The target is a bacterial aspartyl protease.

Target sequence: MGLTVLDVEVANPAKPGASEKLHFLIDSGVFFAIVPSPVLERLQIRPQPDTEVRFGLWDGSKILRKKGRALFRYGDRAGMSDVVFGEEGDCVLLSTQTLEALGLRLDPLRRELRPLPTIPAPSAARQARTRRKP

Starting nanobody, numbered sequentially along the chain: EVQLVESGGRLVRTGGSLRLSCAASGRTYNTLAVGWFRQAPGKEREVVAAIISSNGRTWHADFVKGRFTISRDNAKNTVYLQMNSLKPEDTAVYYCAAKVREGPYGTEDYWGQGTQVTVSS

Folding the sequences together gives this model.
Amino acid sequence: MGLTVLDVEVANPAKPGASEKLHFLIDSGVFFAIVPSPVLERLQIRPQPDTEVRFGLWDGSKILRKKGRALFRYGDRAGMSDVVFGEEGDCVLLSTQTLEALGLRLDPLRRELRPLPTIPAPSAARQARTRRKP
Amino acid sequence: EVQLVESGGRLVRTGGSLRLSCAASGRTYNTLAVGWFRQAPGKEREVVAAIISSNGRTWHADFVKGRFTISRDNAKNTVYLQMNSLKPEDTAVYYCAAKVREGPYGTEDYWGQGTQVTVSS
Repeated sequence: MGLTVLDVEVANPAKPGASEKLHFLIDSGVFFAIVPSPVLERLQIRPQPDTEVRFGLWDGSKILRKKGRALFRYGDRAGMSDVVFGEEGDCVLLSTQTLEALGLRLDPLRRELRPLPTIPAPSAARQARTRRKP
Repeated sequence: EVQLVESGGRLVRTGGSLRLSCAASGRTYNTLAVGWFRQAPGKEREVVAAIISSNGRTWHADFVKGRFTISRDNAKNTVYLQMNSLKPEDTAVYYCAAKVREGPYGTEDYWGQGTQVTVSS
């Protein structure tokens, strides 16, 4: 069950003339976008060294996923974001990190994308350098 | 958040068959694996079978090999445990669990409340 679907282009920043458009589910609970490995491979995006993510399973085995970086485009917006090399059967997910790289946020009440706010003047009150986990 | 609801547990006789269901709801798209566990009175909880969400590969514990089969219906977001050739030692509360990716390097396990399976002589 997807909450919000968004069509976003994925490209290799070193070869930006080629891209693939994907139907992403927006998931604020993930740190990194997930793109199918064959798409990333066709775009010649390589996994970054030493960035594998390992998840232990109940039988003692592990699931491994590799990470890389990709250029994401939505309309006239673009931004760089981390991406997990998804395996067959993984959802195609767009993370909060990727939305922010595009200058967007998800309004959780209305399920709408909105521009990130522009700060019109310097403020004496400063937000914390990191947000607390929800 | 993932919510799991087991169903299908009941009293059956030795040699009988039973199918358990585990219906998942909530934010299920980050699920890495779904498994069945059981706990008999006075014993530790043990893994019975598991299915990897990304590729559908299955694993079954040796003590149920050839008798139990885990499967998934993608359209219904439901995982099943088909239990054949049941023995009295299969009597237990059966739990469904999902291992869900939470953040870049971590997982959380979500559990159902369990369903009782009783196998009479």

All structures and binding outcomes here are computer predictions, not measurements.

Problem: Should I expect Ala33→His in the binder's CDR1 to leave binding intact, or change it?

Solution: Expect a change for the worse. Neither version settles into a reliable position on the target, so contacts cannot explain why. The starting design remains the incumbent.

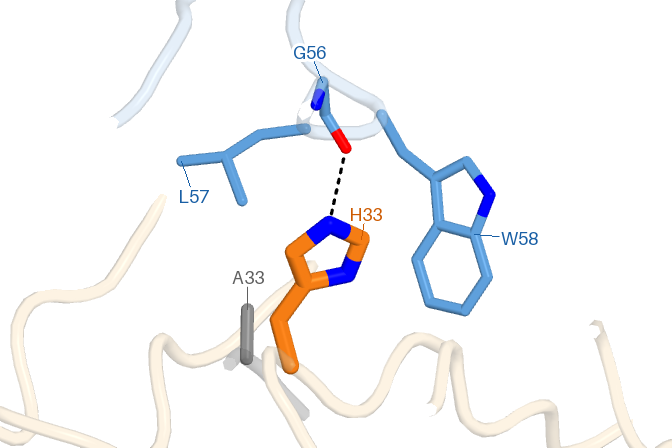
Ala33→His, with the old side chain gray, the new one orange, and target Gly56, Leu57 and Trp58 blue. Only one of the repeated predictions is pictured each time, with dashes for its possible hydrogen bonds; the text goes by what most predictions agree on, which may be fewer bonds.

Problem: Can Lys99→Gly + Gly106→Asp in CDR3 be regarded as beneficial for engaging the target?

Solution: No, the pair is predicted to be detrimental and is dropped. It makes the loop more negative and relocates a flexible glycine, but the binding mode stays unresolved.

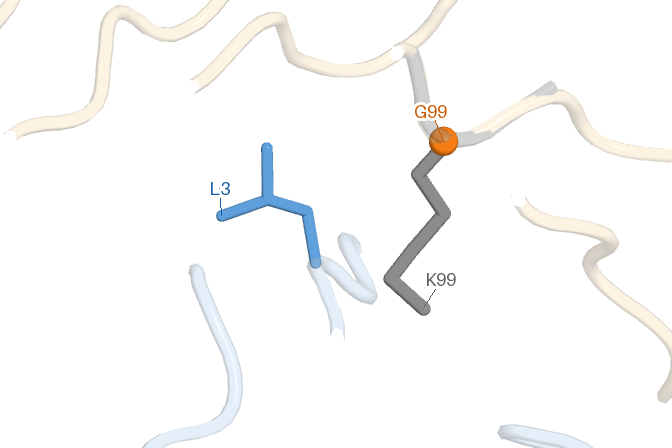
Lys99→Gly, superimposed, with target Leu3.

Problem: Would the Trp59→Gly + Gly106→Leu variant bind less well than the incumbent?

Solution: Yes, less well, by prediction. CDR2 loses an aromatic ring and CDR3 gains a hydrophobic side chain, with no trustworthy complex to show which matters.

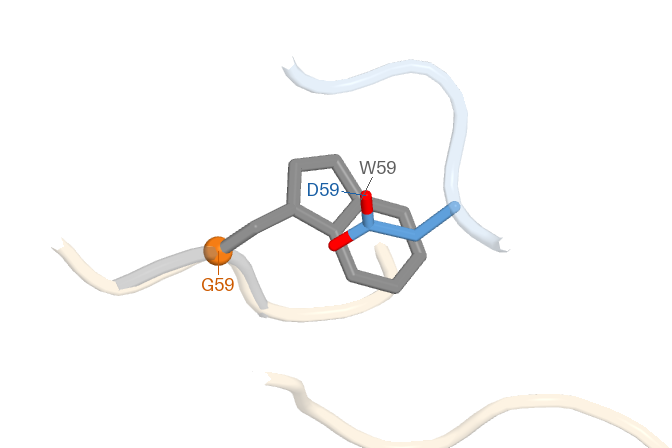
Trp59→Gly, superimposed, with target Asp59.

Problem: Assuming the Leu32→Ile + Asp109→Glu variant were built, would it beat the incumbent?

Solution: Probably not; it is predicted to fall short. These CDR1 and CDR3 replacements are conservative, and the binder's placement remains too uncertain to suggest a cause.

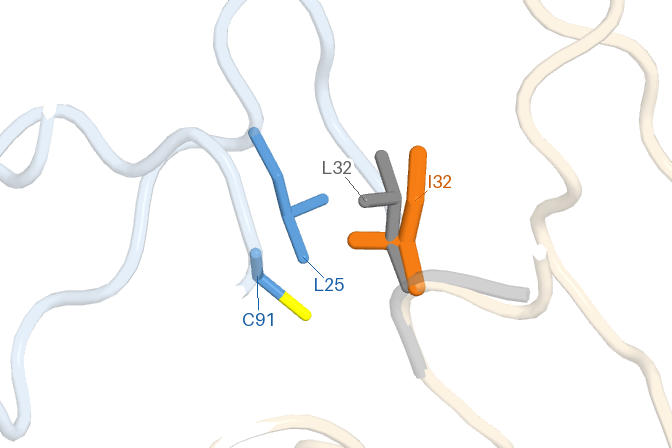
Leu32→Ile, superimposed, with target Leu25 and Cys91.

Problem: Which direction does predicted affinity move with Ser54→Asp?

Solution: Downward. CDR2 gains a negative charge, but no dependable contacts link that charge to the decline.

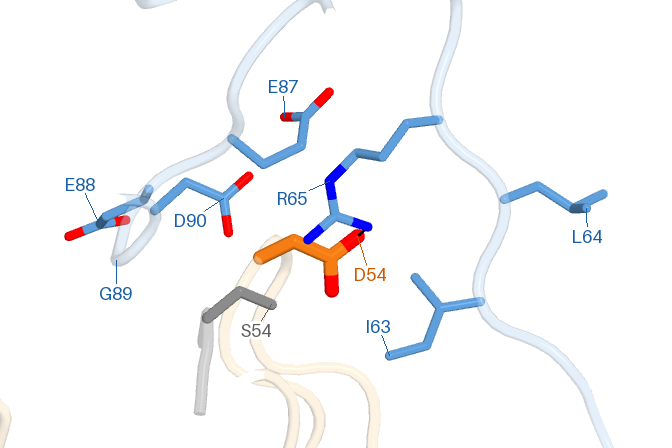
Ser54→Asp, with target Arg65, Glu87, Glu88 and Asp90.

Problem: Should Ala50→Val + Trp59→Tyr + Ala97→Phe be considered a downgrade from the incumbent?

Solution: Yes, a predicted downgrade. Alanines in CDR2 and CDR3 give way to bulkier residues and a CDR2 aromatic shrinks, still without a credible docking position.

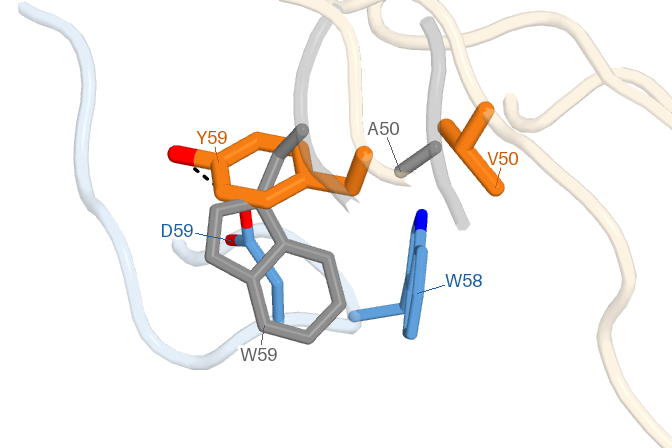
Trp59→Tyr + Ala50→Val, with target Trp58 and Asp59.

Problem: Should I expect Arg27→Leu + Val34→Ile + Gly35→Gln to leave binding intact, or change it?

Solution: Expect it to worsen. CDR1 loses a positive charge and gains bulk, with no reliable interface to interpret. The starting design is still the incumbent.

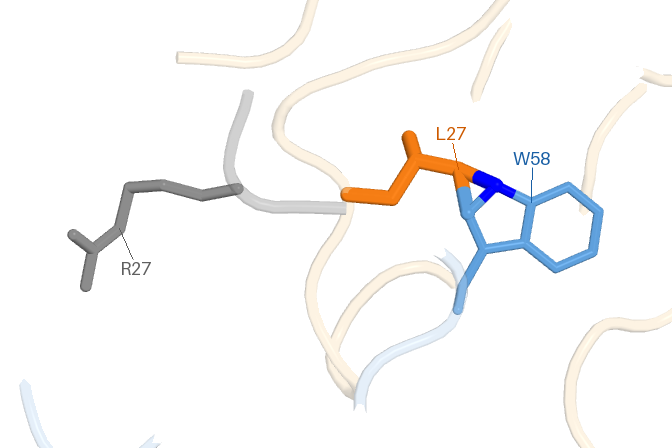
Arg27→Leu, superimposed, with target Trp58.

Problem: Can Ile52→Arg + Pro104→Tyr + Gly106→Ser be regarded as beneficial?

Solution: Yes, the set is predicted to be beneficial, and the binder now docks in a well-defined way. In CDR3, Tyr104 nestles among target Phe32, Val53, Lys66, Lys67 and Val84, hydrogen-bonding to the backbone of target Thr51 and Lys67. Tyrosine suits such a site, offering a ring to nonpolar surfaces and a hydroxyl to polar groups.

In CDR2, Arg52 hydrogen-bonds to target Ser61, while CDR3's Ser106 only grazes target Phe55. Tyr104 makes the most extensive contacts, but no replacement is tested alone. All three carry forward.

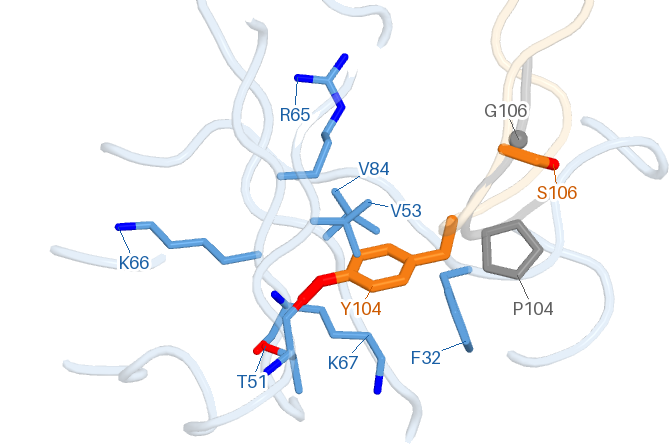
Pro104→Tyr + Gly106→Ser, with target Phe32, Thr51, Val53, Lys67 and Val84.

Problem: Would Ala33→His, made on this incumbent, give a variant that binds less well?

Solution: No, it is predicted to bind better, and it is kept. In CDR1, Ala33 meets only target Trp58. Histidine also reaches target Leu57 and Asp59 and hydrogen-bonds to the Trp58 backbone. Elsewhere, binder Tyr104 gains a hydrogen bond to the backbone of target Arg65.

The same replacement hurts the starting design, which suggests that histidine helps only once other residues hold it against this loop.

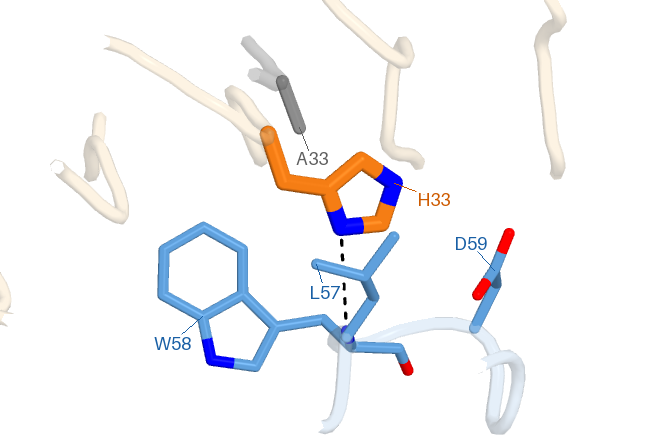
Ala33→His, with target Leu57, Trp58 and Asp59.

Problem: Assuming the Asn30→Leu + Thr31→Ile variant were built, would it beat the incumbent?

Solution: Most likely yes, according to the prediction, and both replacements carry forward. Neither original CDR1 residue makes a lasting target contact. Leu30 now brushes target Asp27, Val30 and Leu93, while Ile31 still finds no consistent partner. Binder Arg101 also comes to rest against target Ile34. Extra nonpolar contact may help, but these small changes explain the gain only weakly.

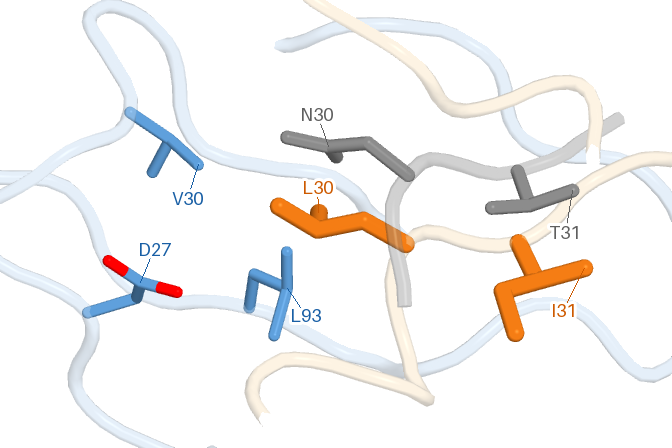
Asn30→Leu + Thr31→Ile, with target Asp27, Val30 and Leu93.

Problem: Which direction does predicted affinity move with Ser106→Phe in CDR3?

Solution: Nowhere; it stays about level, so serine remains. Either side chain merely skims target Phe55, suggesting that the added ring finds little to grip. New packing and a backbone hydrogen bond from binder Arg27 to target Gly29 bring no net benefit.

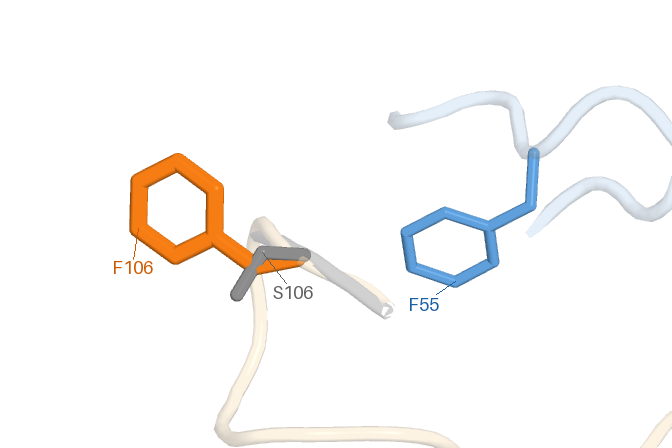
Ser106→Phe, with target Phe55.

Problem: Should Tyr104→Asp + Tyr105→Asn in CDR3 be considered a downgrade?

Solution: Yes, a predicted downgrade, and the incumbent stands. Asp104 forms a salt bridge with target Lys67 and touches target Phe31 and Phe32. However, it gives up tyrosine's backbone hydrogen bonds and much of its packing, including that against target Val53 and Val84. Asn105 touches target Val53, as Tyr105 does.

Elsewhere, binder Leu32 and Lys99 gain contact with target Phe55 and Gly56, respectively, and binder Arg101 leaves target Ile34. A salt bridge probably cannot repay the lost aromatic packing, though either replacement could contribute.

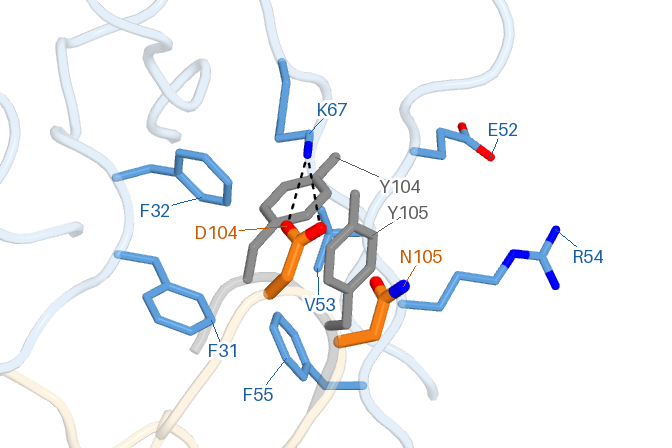
Tyr104→Asp + Tyr105→Asn, with target Phe31, Phe32, Val53 and Lys67.

Problem: Should I expect Ala98→Asn + Tyr104→Met + Asp109→Tyr in CDR3 to leave binding intact, or change it?

Solution: Expect a large change for the worse. The variant no longer docks convincingly and is discarded. In the incumbent, Asp109 lies against target Trp58 and Ala98 just reaches it, so larger residues may crowd that ring. Methionine, though hydrophobic, lacks the ring and hydroxyl that Tyr104 brings to its site. These effects cannot be separated.

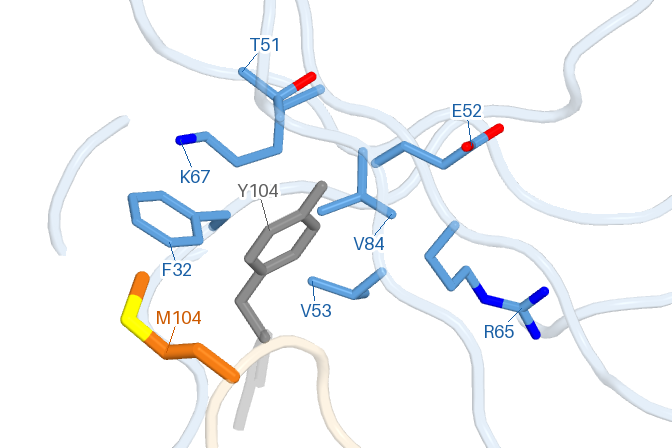
Tyr104→Met, superimposed, with target Phe32, Thr51, Val53, Lys67 and Val84.

Problem: Can Tyr29→Asn + His33→Trp in CDR1 be regarded as beneficial?

Solution: No, the pair is predicted to be severely detrimental, and the defined binding mode disappears. Tyr29 lies against target Leu25, Asp27, Cys91 and Leu93 and hydrogen-bonds to that aspartate. Asparagine may be too short and polar for this patch, while tryptophan may be too large for histidine's place beside target Trp58. Either could be responsible, and neither is kept.

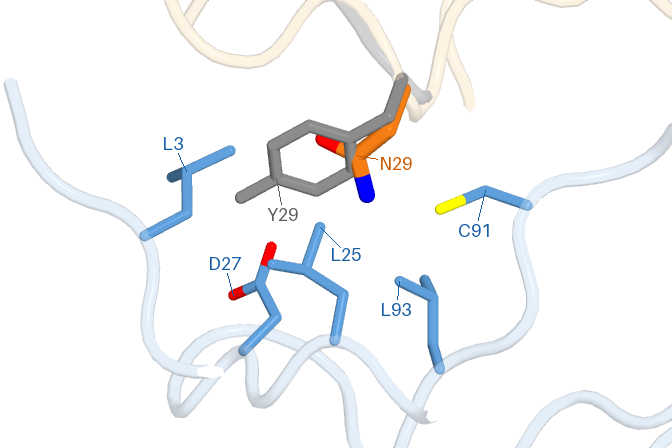
Tyr29→Asn, superimposed, with target Leu25, Asp27, Cys91 and Leu93.

Problem: Would the Val34→Ile + Arg101→Pro variant bind less well than the incumbent?

Solution: No, it is predicted to bind far better, and it takes over. Binder position 34 in CDR1 only grazes target Trp58, before and after. In CDR3, Arg101 leans on target Ile34 but sits close to the positive charge of target Arg65, whereas Pro101 has no persistent target contact.

Binder Leu32 gains packing with target Phe55, and binder Ser54 with target Glu87 and Gly89, while Tyr104 loses touch with target Lys66. Relief of charge repulsion and a stiffer loop are plausible reasons, but the new isoleucine may contribute too.

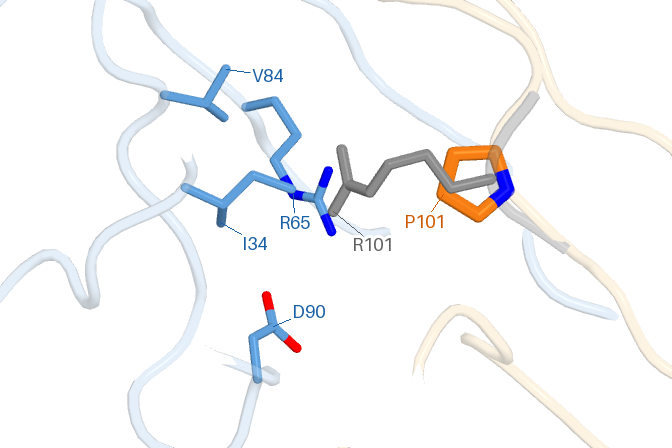
Arg101→Pro, with target Ile34, Arg65, Val84 and Asp90.

This incumbent is the best design overall, predicted to bind far better than the start: EVQLVESGGRLVRTGGSLRLSCAASGRTYLILHIGWFRQAPGKEREVVAAIRSSNGRTWHADFVKGRFTISRDNAKNTVYLQMNSLKPEDTAVYYCAAKVPEGYYSTEDYWGQGTQVTVSS

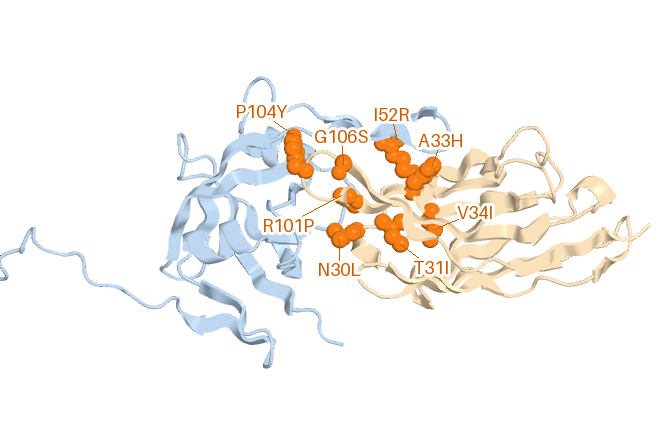
The final complex, with the target pale blue, the binder pale orange, and side chains that differ from the start as orange spheres.

The predictions favor a binder that holds three patches of this target with ring-bearing side chains. Tyr104 covers target Phe32, Val53 and Val84 and hydrogen-bonds to the backbone of target Thr51 and Arg65. Tyr29 combines packing against target Leu25, Cys91 and Leu93 with a hydrogen bond to target Asp27. His33, once the binder is seated, joins binder Phe37, Ala97, Lys99 and Asp109 around target Trp58.

Complementary polar residues support these patches. Binder Arg27 and Arg52 form salt bridges with target Asp27 and Glu87, respectively, and the neutral Ser54 hydrogen-bonds to that glutamate. The predictions also favor binder Pro101 with Ile34, and Leu30 with Ile31, each tested only as a pair and making little direct contact.

They disfavor the combinations that remove Tyr29 or Tyr104, including those that add bulk beside target Trp58. A positive charge near target Arg65 is probably best avoided, and phenylalanine at binder position 106 offers no predicted gain.